# Fitting a minibinder to an acidic, aromatic surface

How does a small protein grip a surface where carboxylates sit beside aromatic rings? Charged groups need partners to make up for the water they lose, while rings need close packing. That is the problem posed by this site on a Morganellaceae protein of the uracil DNA glycosylase superfamily. All structures and binding outcomes here are computed, not measured.

Target: MENVNFYPWIGSNYENSMFGIKILILGESHYAEHDDEPDSDWTKHVVKHNAQYNPNAFFTKITKAVLGLNSGAELSEEMRSNFWEHVAFYNYVQGIVGESGRVRPTNEMWDGAERPFLSVVESLKPDVVIVLGAMLGEWVPTLNNDVKVAYLYHPSSGYFNYEGAIPTIKKAMDAAKRKSNS

Starting 65-residue minibinder: GYEDMTKAEKRARLRELAEQVKAKERAGASPADLREIYREVVQLFGGPRHSHRAFKALDKLLAEP

A model of the two together, with the target as the first chain:
């Protein structure tokens, strides 16, 4: 993966997932406090801690949406831990933006993100890319027709809801499955 | 609590936890089976805000032969 600063999280079962397809979940940006000393494993450790082992609303909403579980459904620690072994996760912007989401990526950071992202797609060969955020959706390049894309609102956005997210994801997944069966 | 441990005590405990991870992985453990070990590793470093430093240190020990 050329020009990738923060390597993607790749679940141990990504290639042979419970979904029957390869799913890449695409977030926007990295944030870190000044003494965190982020390195190429930053995304991997964020997922391990905040998605698998210590509940975080952002990752919980995505886990539930991809599993097709509504806001009222329970998500056990076992379901959470297992889910993240079956998907990949990557943040598009390959720099630390700031200490909080209040700070936005610069145009230079956005411009520099496309090449490493295309390298990740080439390496991971996902069947579905789930894009988390409207702004991210505006920047993500057009991918090969074999790659199905689900464009969602950011899970922390007031526009995000399961009623919209679940069918959007399902449509992309179903399309990817039809392609893989042909 | 963990705030009362010396640096030497924390290093020794971290090595014990790394050995537990290696043993469980050799036995075919799932990620869910490791969550309490990872939770303790994070606590050795002062809690959730230090998770990257905690996992970085653990990963270094797991990479040793």
């Amino acid at each position: 993966m050329e020009n990738v600063n923060f390597y993607p999280w790749i679940g141990s079962n990504y290639e042979n997932s419970m979904f029957g397809i390869k799913i890449l979940i695409l977030g926007e940006s990295h944030y870190a406090e000044h003494d965190d000393e982020p390195d190429s494993d930053w995304t991997k450790h964020v997922v391990k801690h905040n998605a698998q082992y210590n509940p975080n609303a952002f990752f919980t909403k995505i886990t539930k949406a991809v599993l097709g579980l509504n806001s009222g459904a329970e998500l056990s620690e076992e379901m959470r831990s297992n889910f993240w072994e079956h998907v990949a996760f990557y943040n598009y912007v390959q720099g630390i933006v700031g200490e909080s989401g209040r700070v936005r990526p610069t145009n230079e950071m956005w411009d520099g993100a496309e090449r490493p992202f295309l390298s990740v797609v080439e390496s991971l060969k996902p069947d579905v890319v789930i894009v988390l955020g409207a702004m991210l959706g505006e920047w993500v390049p057009t991918l090969n027709n074999d790659v199905k894309v689900a464009y969602l609102y950011h899970p922390s956005s007031g526009y995000f809801n399961y009623e919209g997210a679940i069918p959007t994801i399902k449509k992309a997944m179903d399309a990817a499955k039809r392609k893989s069966n042909s | 609590g963990y705030e009362d441990m010396t640096k030497a005590e924390k290093r020794a405990r971290l090595r014990e936890l790394a050995e537990q991870v290696k043993a469980k992985e050799r036995a075919g453990a799932s990620p869910a089976d490791l969550r309490e070990i990872y939770r303790e590793v994070v606590q050795l470093f002062g809690g959730p805000r230090h998770s990257h430093r905690a996992f970085k240190a653990l990963d270094k020990l797991l990479a040793e032969p």

The binder's second helix lies against target Tyr53 and Glu77, and its third against target His45 and His49. Every mutation is in the binder, and each mutant is built from, and compared with, the best design so far.

## Tyrosine 38 to leucine, serine 51 to threonine, phenylalanine 55 to tyrosine

Q: Do these mutations tighten or loosen predicted binding?

A: They loosen it, by the look of it, and no reliable pose emerges. Originally, Tyr38 rests on target Tyr53, Ser51 on target His49, and Phe55 on target His45, Lys48 and His49. Any of the three changes could be responsible.

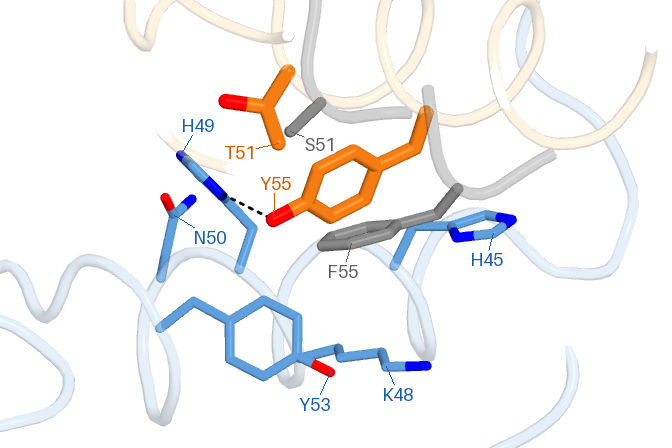
Phenylalanine 55 to tyrosine and serine 51 to threonine near target His45, Lys48 and His49, with old side chains gray, new ones orange and target residues blue. Each close-up shows one of several predicted models, with close polar atoms joined by dashes; the text counts only contacts that most of the models share.

## Alanine 8 to glutamate, aspartate 33 to glutamate

Q: Does predicted binding go down?

A: No, it goes up, and both mutations carry forward. Neither position, in the first and second helices respectively, holds a lasting target contact before or after. Elsewhere, binder Ala32 gains a backbone hydrogen bond to target Ser81, while binder His52 loses one to target Glu37. The contacts leave the gain unexplained.

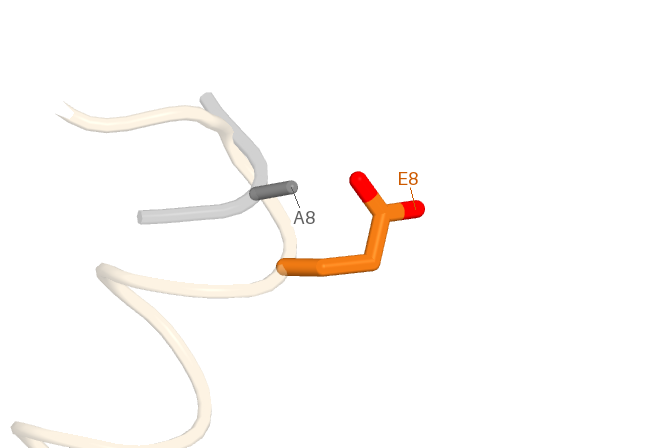
Alanine 8 to glutamate, with no target residue close enough to draw.

## Proline 48 to histidine, serine 51 to phenylalanine, aspartate 59 to glutamate

Q: Up, down or flat for predicted binding?

A: Far up, and all three are kept. Where Ser51 reached only target His49, Phe51 nestles against target Trp42, His45, Val46 and His49, a patch that plausibly suits a flat, nonpolar ring. In the loop, Pro48 only grazed target His49 and Asn54, whereas His48 presses on both and hydrogen-bonds to His49. Glu59 retains aspartate's hydrogen bond to target His45 and adds packing, though it remains near the like charge of target Asp41.

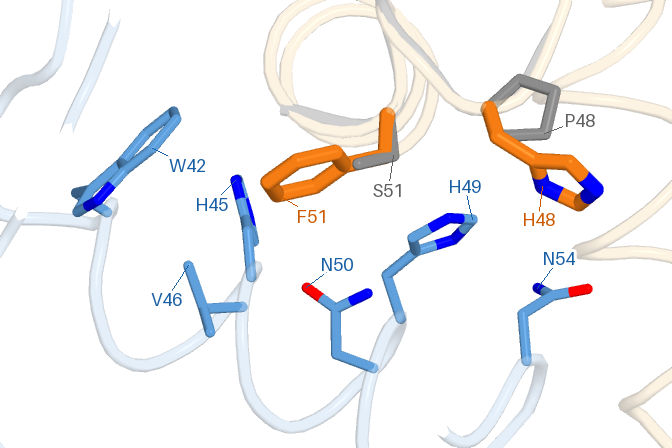
Serine 51 to phenylalanine and proline 48 to histidine beside target Trp42, His45, Val46, His49 and Asn54.

## Tyrosine 38 to phenylalanine, glutamate 59 to alanine

Q: Is this a predicted improvement on the best design so far?

A: No, it's a step backward. Phe38 preserves tyrosine's packing on target Lys48 and Tyr53, but Ala59 gives up both the hydrogen bond and the packing with target His45. That loss is the likelier cause, despite the relief from repulsion by target Asp41.

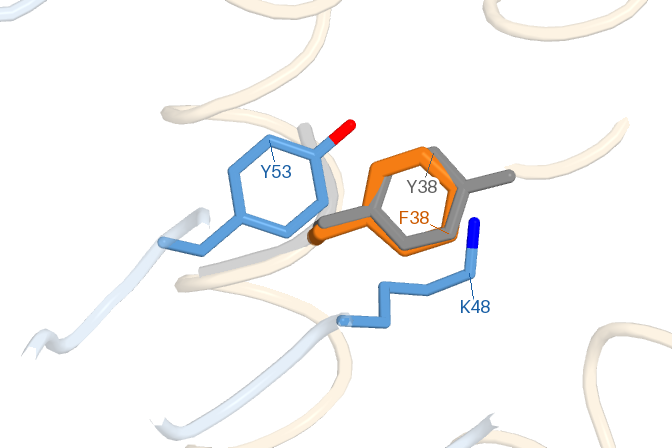
Tyrosine 38 to phenylalanine beside target Lys48 and Tyr53.

## Glutamine 20 to glutamate, histidine 48 to lysine

Q: Should these go into affinity maturation?

A: They're optional: predicted binding seems unaffected, and the best design so far stands. Position 20 stays off the interface. Lys48 drops the packing on target Asn54 but still leans on target His49, now hydrogen-bonding through its backbone.

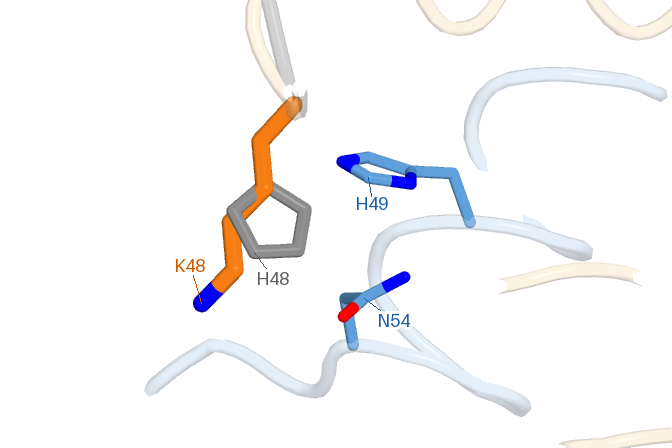
Histidine 48 to lysine beside target His49 and Asn54.

## Alanine 32 to lysine, arginine 35 to isoleucine, glutamate 59 to lysine

Q: Is the modelled grip tighter or looser?

A: Much looser. Lys32 touches target Glu78 as alanine did. Ile35 retains packing but forfeits arginine's salt bridge to target Glu77 and hydrogen bond to the target Tyr53 backbone. Lys59 trades target His45 for a salt bridge with target Asp41. Even with binder Arg39 now pairing with Glu77, the new charge pairs apparently cannot cover the losses.

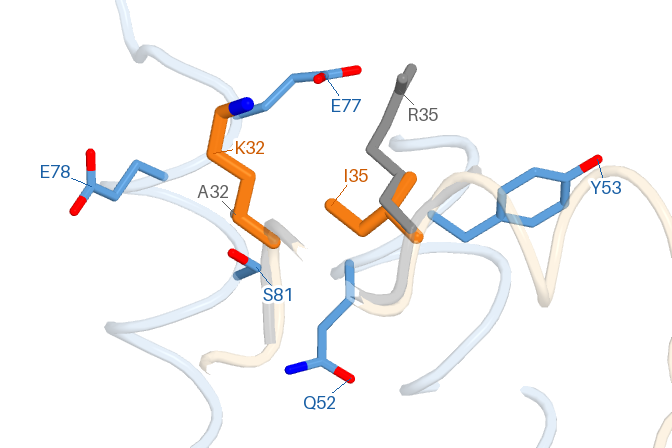
Arginine 35 to isoleucine and alanine 32 to lysine near target Tyr53, Glu77 and Glu78.

## Serine 30 to threonine, histidine 48 to proline

Q: Does binding drop in the prediction?

A: No, it stays level, and neither mutation is adopted. Thr30, in a loop, brushes target Glu78, where serine had no steady contact. Pro48 loses histidine's packing but makes a backbone hydrogen bond to target His49. This suggests the earlier large gain owes more to Phe51, Glu59 or both than to His48.

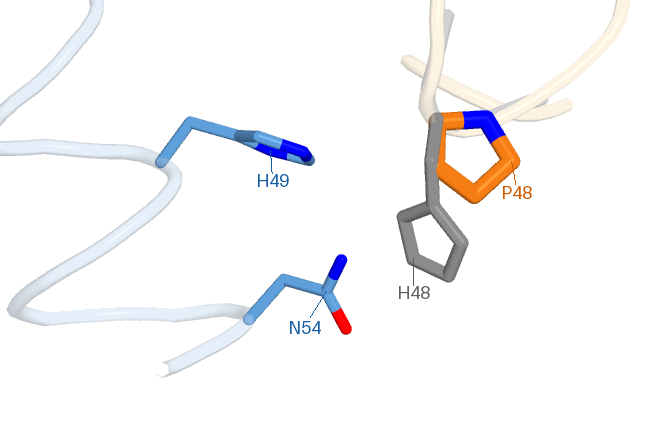
Histidine 48 to proline beside target His49 and Asn54.

## Arginine 39 to glutamine, phenylalanine 51 to tyrosine, phenylalanine 55 to glutamine

Q: Is computed binding up, down or flat?

A: Far down. Gln39 hydrogen-bonds to the target Tyr53 backbone, replacing arginine's bond to target Asn54. Tyr51 gains a bond to target Asn50 but leaves target Trp42, and Gln55 bonds to the target His45 backbone but leaves target His49. New hydrogen bonds seem poor compensation for lost ring packing.

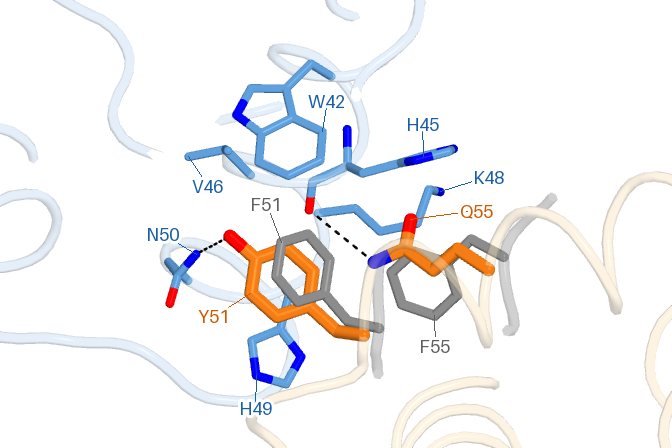
Phenylalanine 51 to tyrosine and phenylalanine 55 to glutamine near target Trp42, His45, His49 and Asn50.

## Serine 30 to threonine, leucine 34 to tyrosine

Q: Is this mutant predicted to beat the best design so far?

A: Yes, it's an improvement, and both mutations stay. Thr30 has no steady contact, and Tyr34, like leucine, only skims target Tyr53. The effect may be indirect: nearby, binder Pro31 gains packing on target Asn82 and binder Ala32 regains its bond to target Ser81, although binder Arg35 loses its bond to the target Tyr53 backbone.

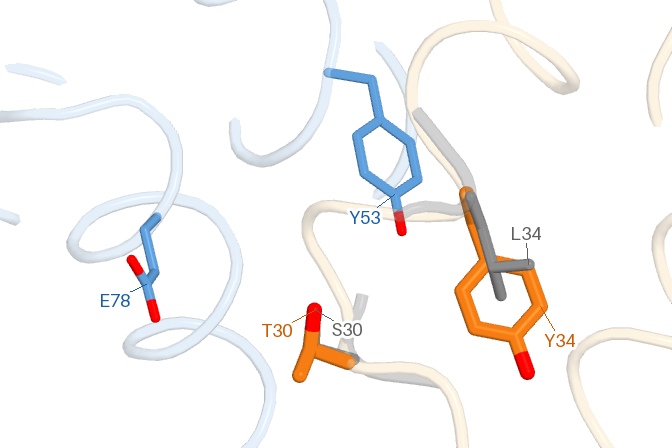
Leucine 34 to tyrosine and serine 30 to threonine near target Tyr53 and Glu78.

## Arginine 53 to glutamine, glutamate 59 to proline

Q: Do these belong in a maturation round?

A: No, they seem to undermine predicted binding badly. Gln53 loses arginine's hydrogen bond to the target Asp35 backbone, and Pro59 abandons target His45. Proline, lacking a backbone NH, may also disturb the third helix. The pose shifts, and binder Pro31 loses several contacts.

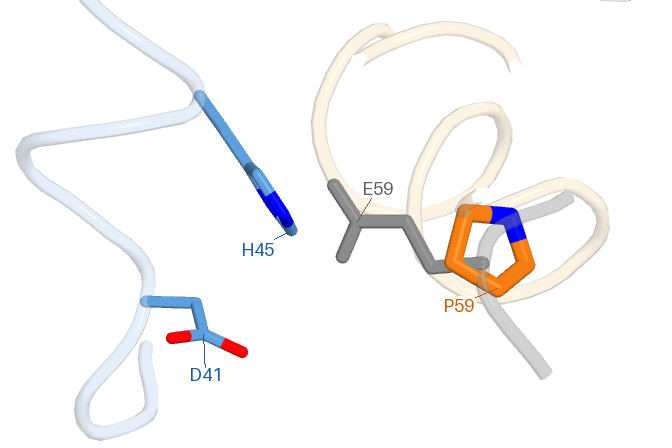
Glutamate 59 to proline near target Asp41 and His45.

## Tyrosine 34 to tryptophan, phenylalanine 51 to isoleucine, glutamate 59 to isoleucine

Q: Tightened or loosened, according to the model?

A: Greatly loosened, with no dependable pose to inspect. Tyr34 had little target contact to lose. Branched isoleucine, however, can copy neither Phe51's flat face nor Glu59's hydrogen bond to target His45, making those two the likelier culprits.

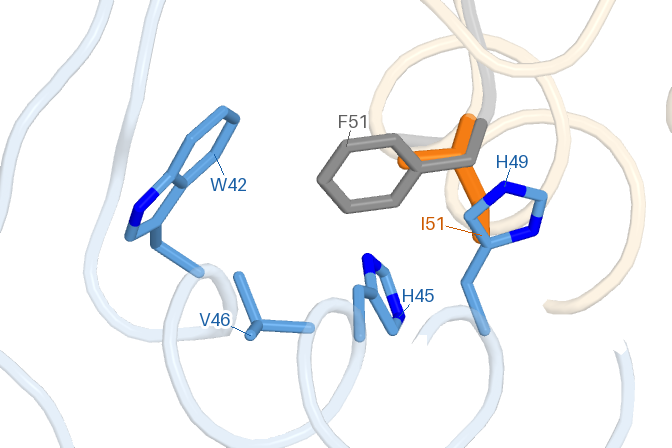
Phenylalanine 51 to isoleucine, laid onto the earlier design's pose beside target Trp42, His45, Val46 and His49.

## Histidine 52 to leucine, phenylalanine 55 to glutamine, lysine 56 to arginine

Q: Is binding expected to fall?

A: Yes, steeply, and the binder's placement becomes uncertain. His52 hydrogen-bonds to target Asp39 and His45, which leucine's side chain cannot do, and glutamine removes Phe55's ring. Arginine preserves the charge that Lys56 offers target Asp39 and Asp41, but its own effect cannot be separated.

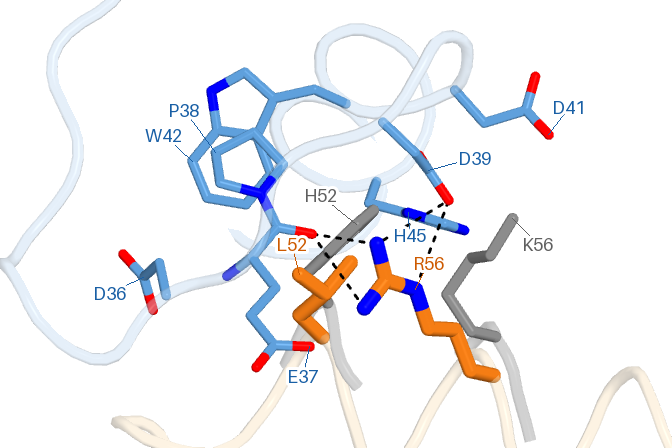
Histidine 52 to leucine and lysine 56 to arginine near target Asp39, Asp41, Trp42 and His45.

## Arginine 39 to aspartate, phenylalanine 51 to glutamine

Q: Up, down or flat in the model?

A: Far down, without a trustworthy pose. Arg39 hydrogen-bonds to target Asn54 and the target Tyr53 backbone, and aspartate is shorter and cannot normally donate such bonds. Glutamine, meanwhile, is probably a poor substitute for Phe51's ring against target Trp42 and Val46.

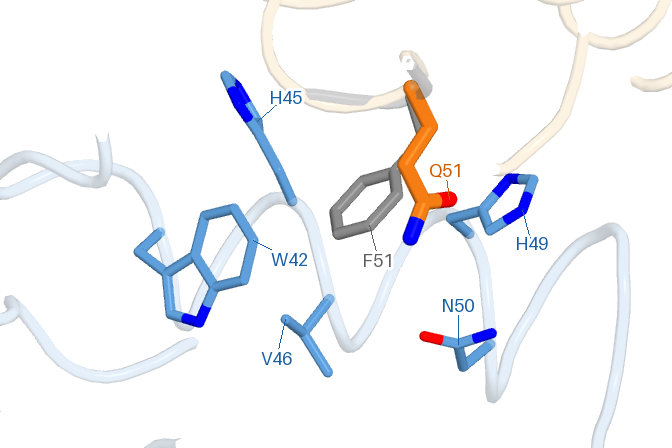
Phenylalanine 51 to glutamine, laid onto the earlier design's pose beside target Trp42, His45, Val46 and His49.

## Phenylalanine 51 to lysine, glutamate 59 to asparagine

Q: Does this pair improve predicted binding?

A: No, it's a long step backward, and no convincing complex forms. Lysine would bring a charge to Phe51's ring-lined patch, and asparagine may be too short to reproduce Glu59's hold on target His45.

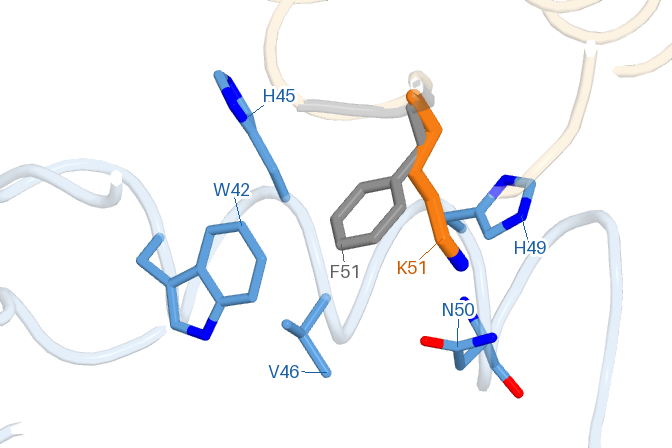
Phenylalanine 51 to lysine, laid onto the earlier design's pose beside target Trp42, His45, Val46 and His49.

## Arginine 35 to histidine, phenylalanine 51 to tyrosine, phenylalanine 55 to leucine

Q: Are these worth taking into maturation?

A: No, predicted binding suffers heavily. His35 replaces the salt bridge to target Glu77 with hydrogen bonds to target Glu77 and Ser81. Tyr51 again exchanges target Trp42 for Asn50, and Leu55 loses target His49. That even leucine misses this contact hints that position 55 needs a ring's reach.

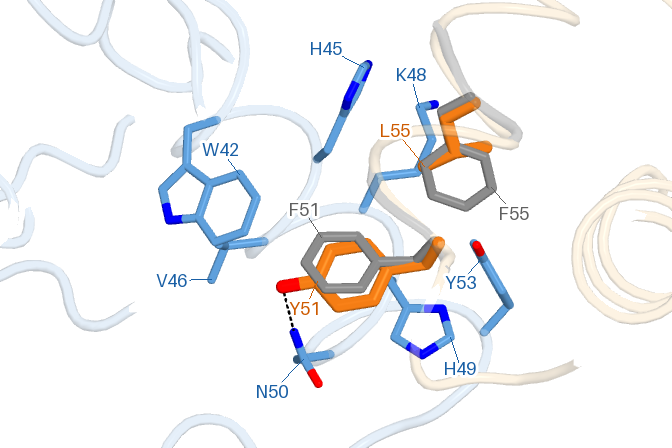
Phenylalanine 51 to tyrosine and phenylalanine 55 to leucine near target Trp42, His45, His49 and Asn50.

## Alanine 32 to serine, phenylalanine 55 to tyrosine, lysine 56 to glutamine

Q: Does the predicted hold tighten or loosen?

A: It loosens, by the look of it. Ser32 swaps the backbone bond to target Ser81 for a hydrogen bond to target Glu78. Tyr55 keeps phenylalanine's packing and adds a bond to target His49. Gln56 reduces lysine's salt bridges with target Asp39 and Asp41 to a hydrogen bond with Asp39, perhaps the costliest change.

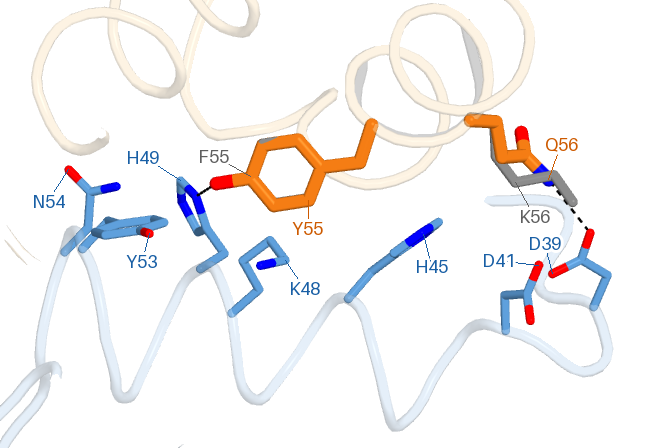
Phenylalanine 55 to tyrosine and lysine 56 to glutamine near target Asp39, Asp41, His45 and His49.

## What this target wants

The best design overall carries Glu8, Thr30, Glu33, Tyr34, His48, Phe51 and Glu59. It has a confidently modelled interface and is predicted to bind far better than the start.

Final design: GYEDMTKEEKRARLRELAEQVKAKERAGATPAEYREIYREVVQLFGGHRHFHRAFKALEKLLAEP

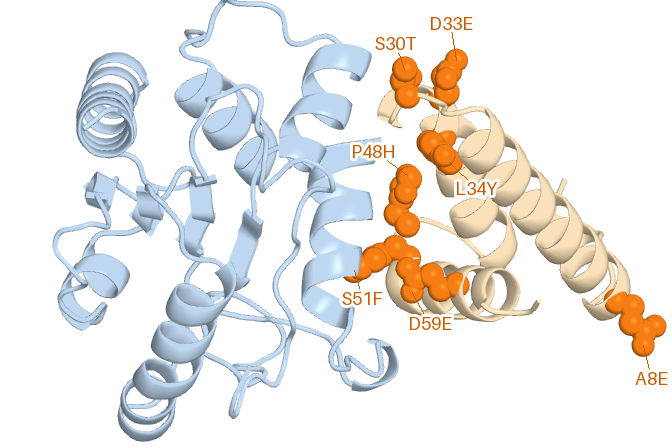
The final complex, with the target pale blue, the binder pale orange and side chains that differ from the start as orange spheres.

Because the mutations come in groups, each position's role is an inference. On the binder's third helix, the predictions favor phenylalanine at 51 against target Trp42, His45, Val46 and His49, and another at 55 against target His45, Lys48 and His49. Around these rings, they favor His52 and Glu59 as hydrogen-bond partners for target His45, and positively charged Lys56 for target Asp39 and Asp41.

On the second helix, they favor Arg35 paired with target Glu77, a ring at 38 on target Tyr53, and Arg39 donating hydrogen bonds to target Asn54 and the Tyr53 backbone. Loop position 48 appears tolerant.

The predictions argue against trading ring packing for polar contacts, neutralizing the binder's salt bridges, putting proline at 59, or removing Glu59 merely because an aspartate lies nearby.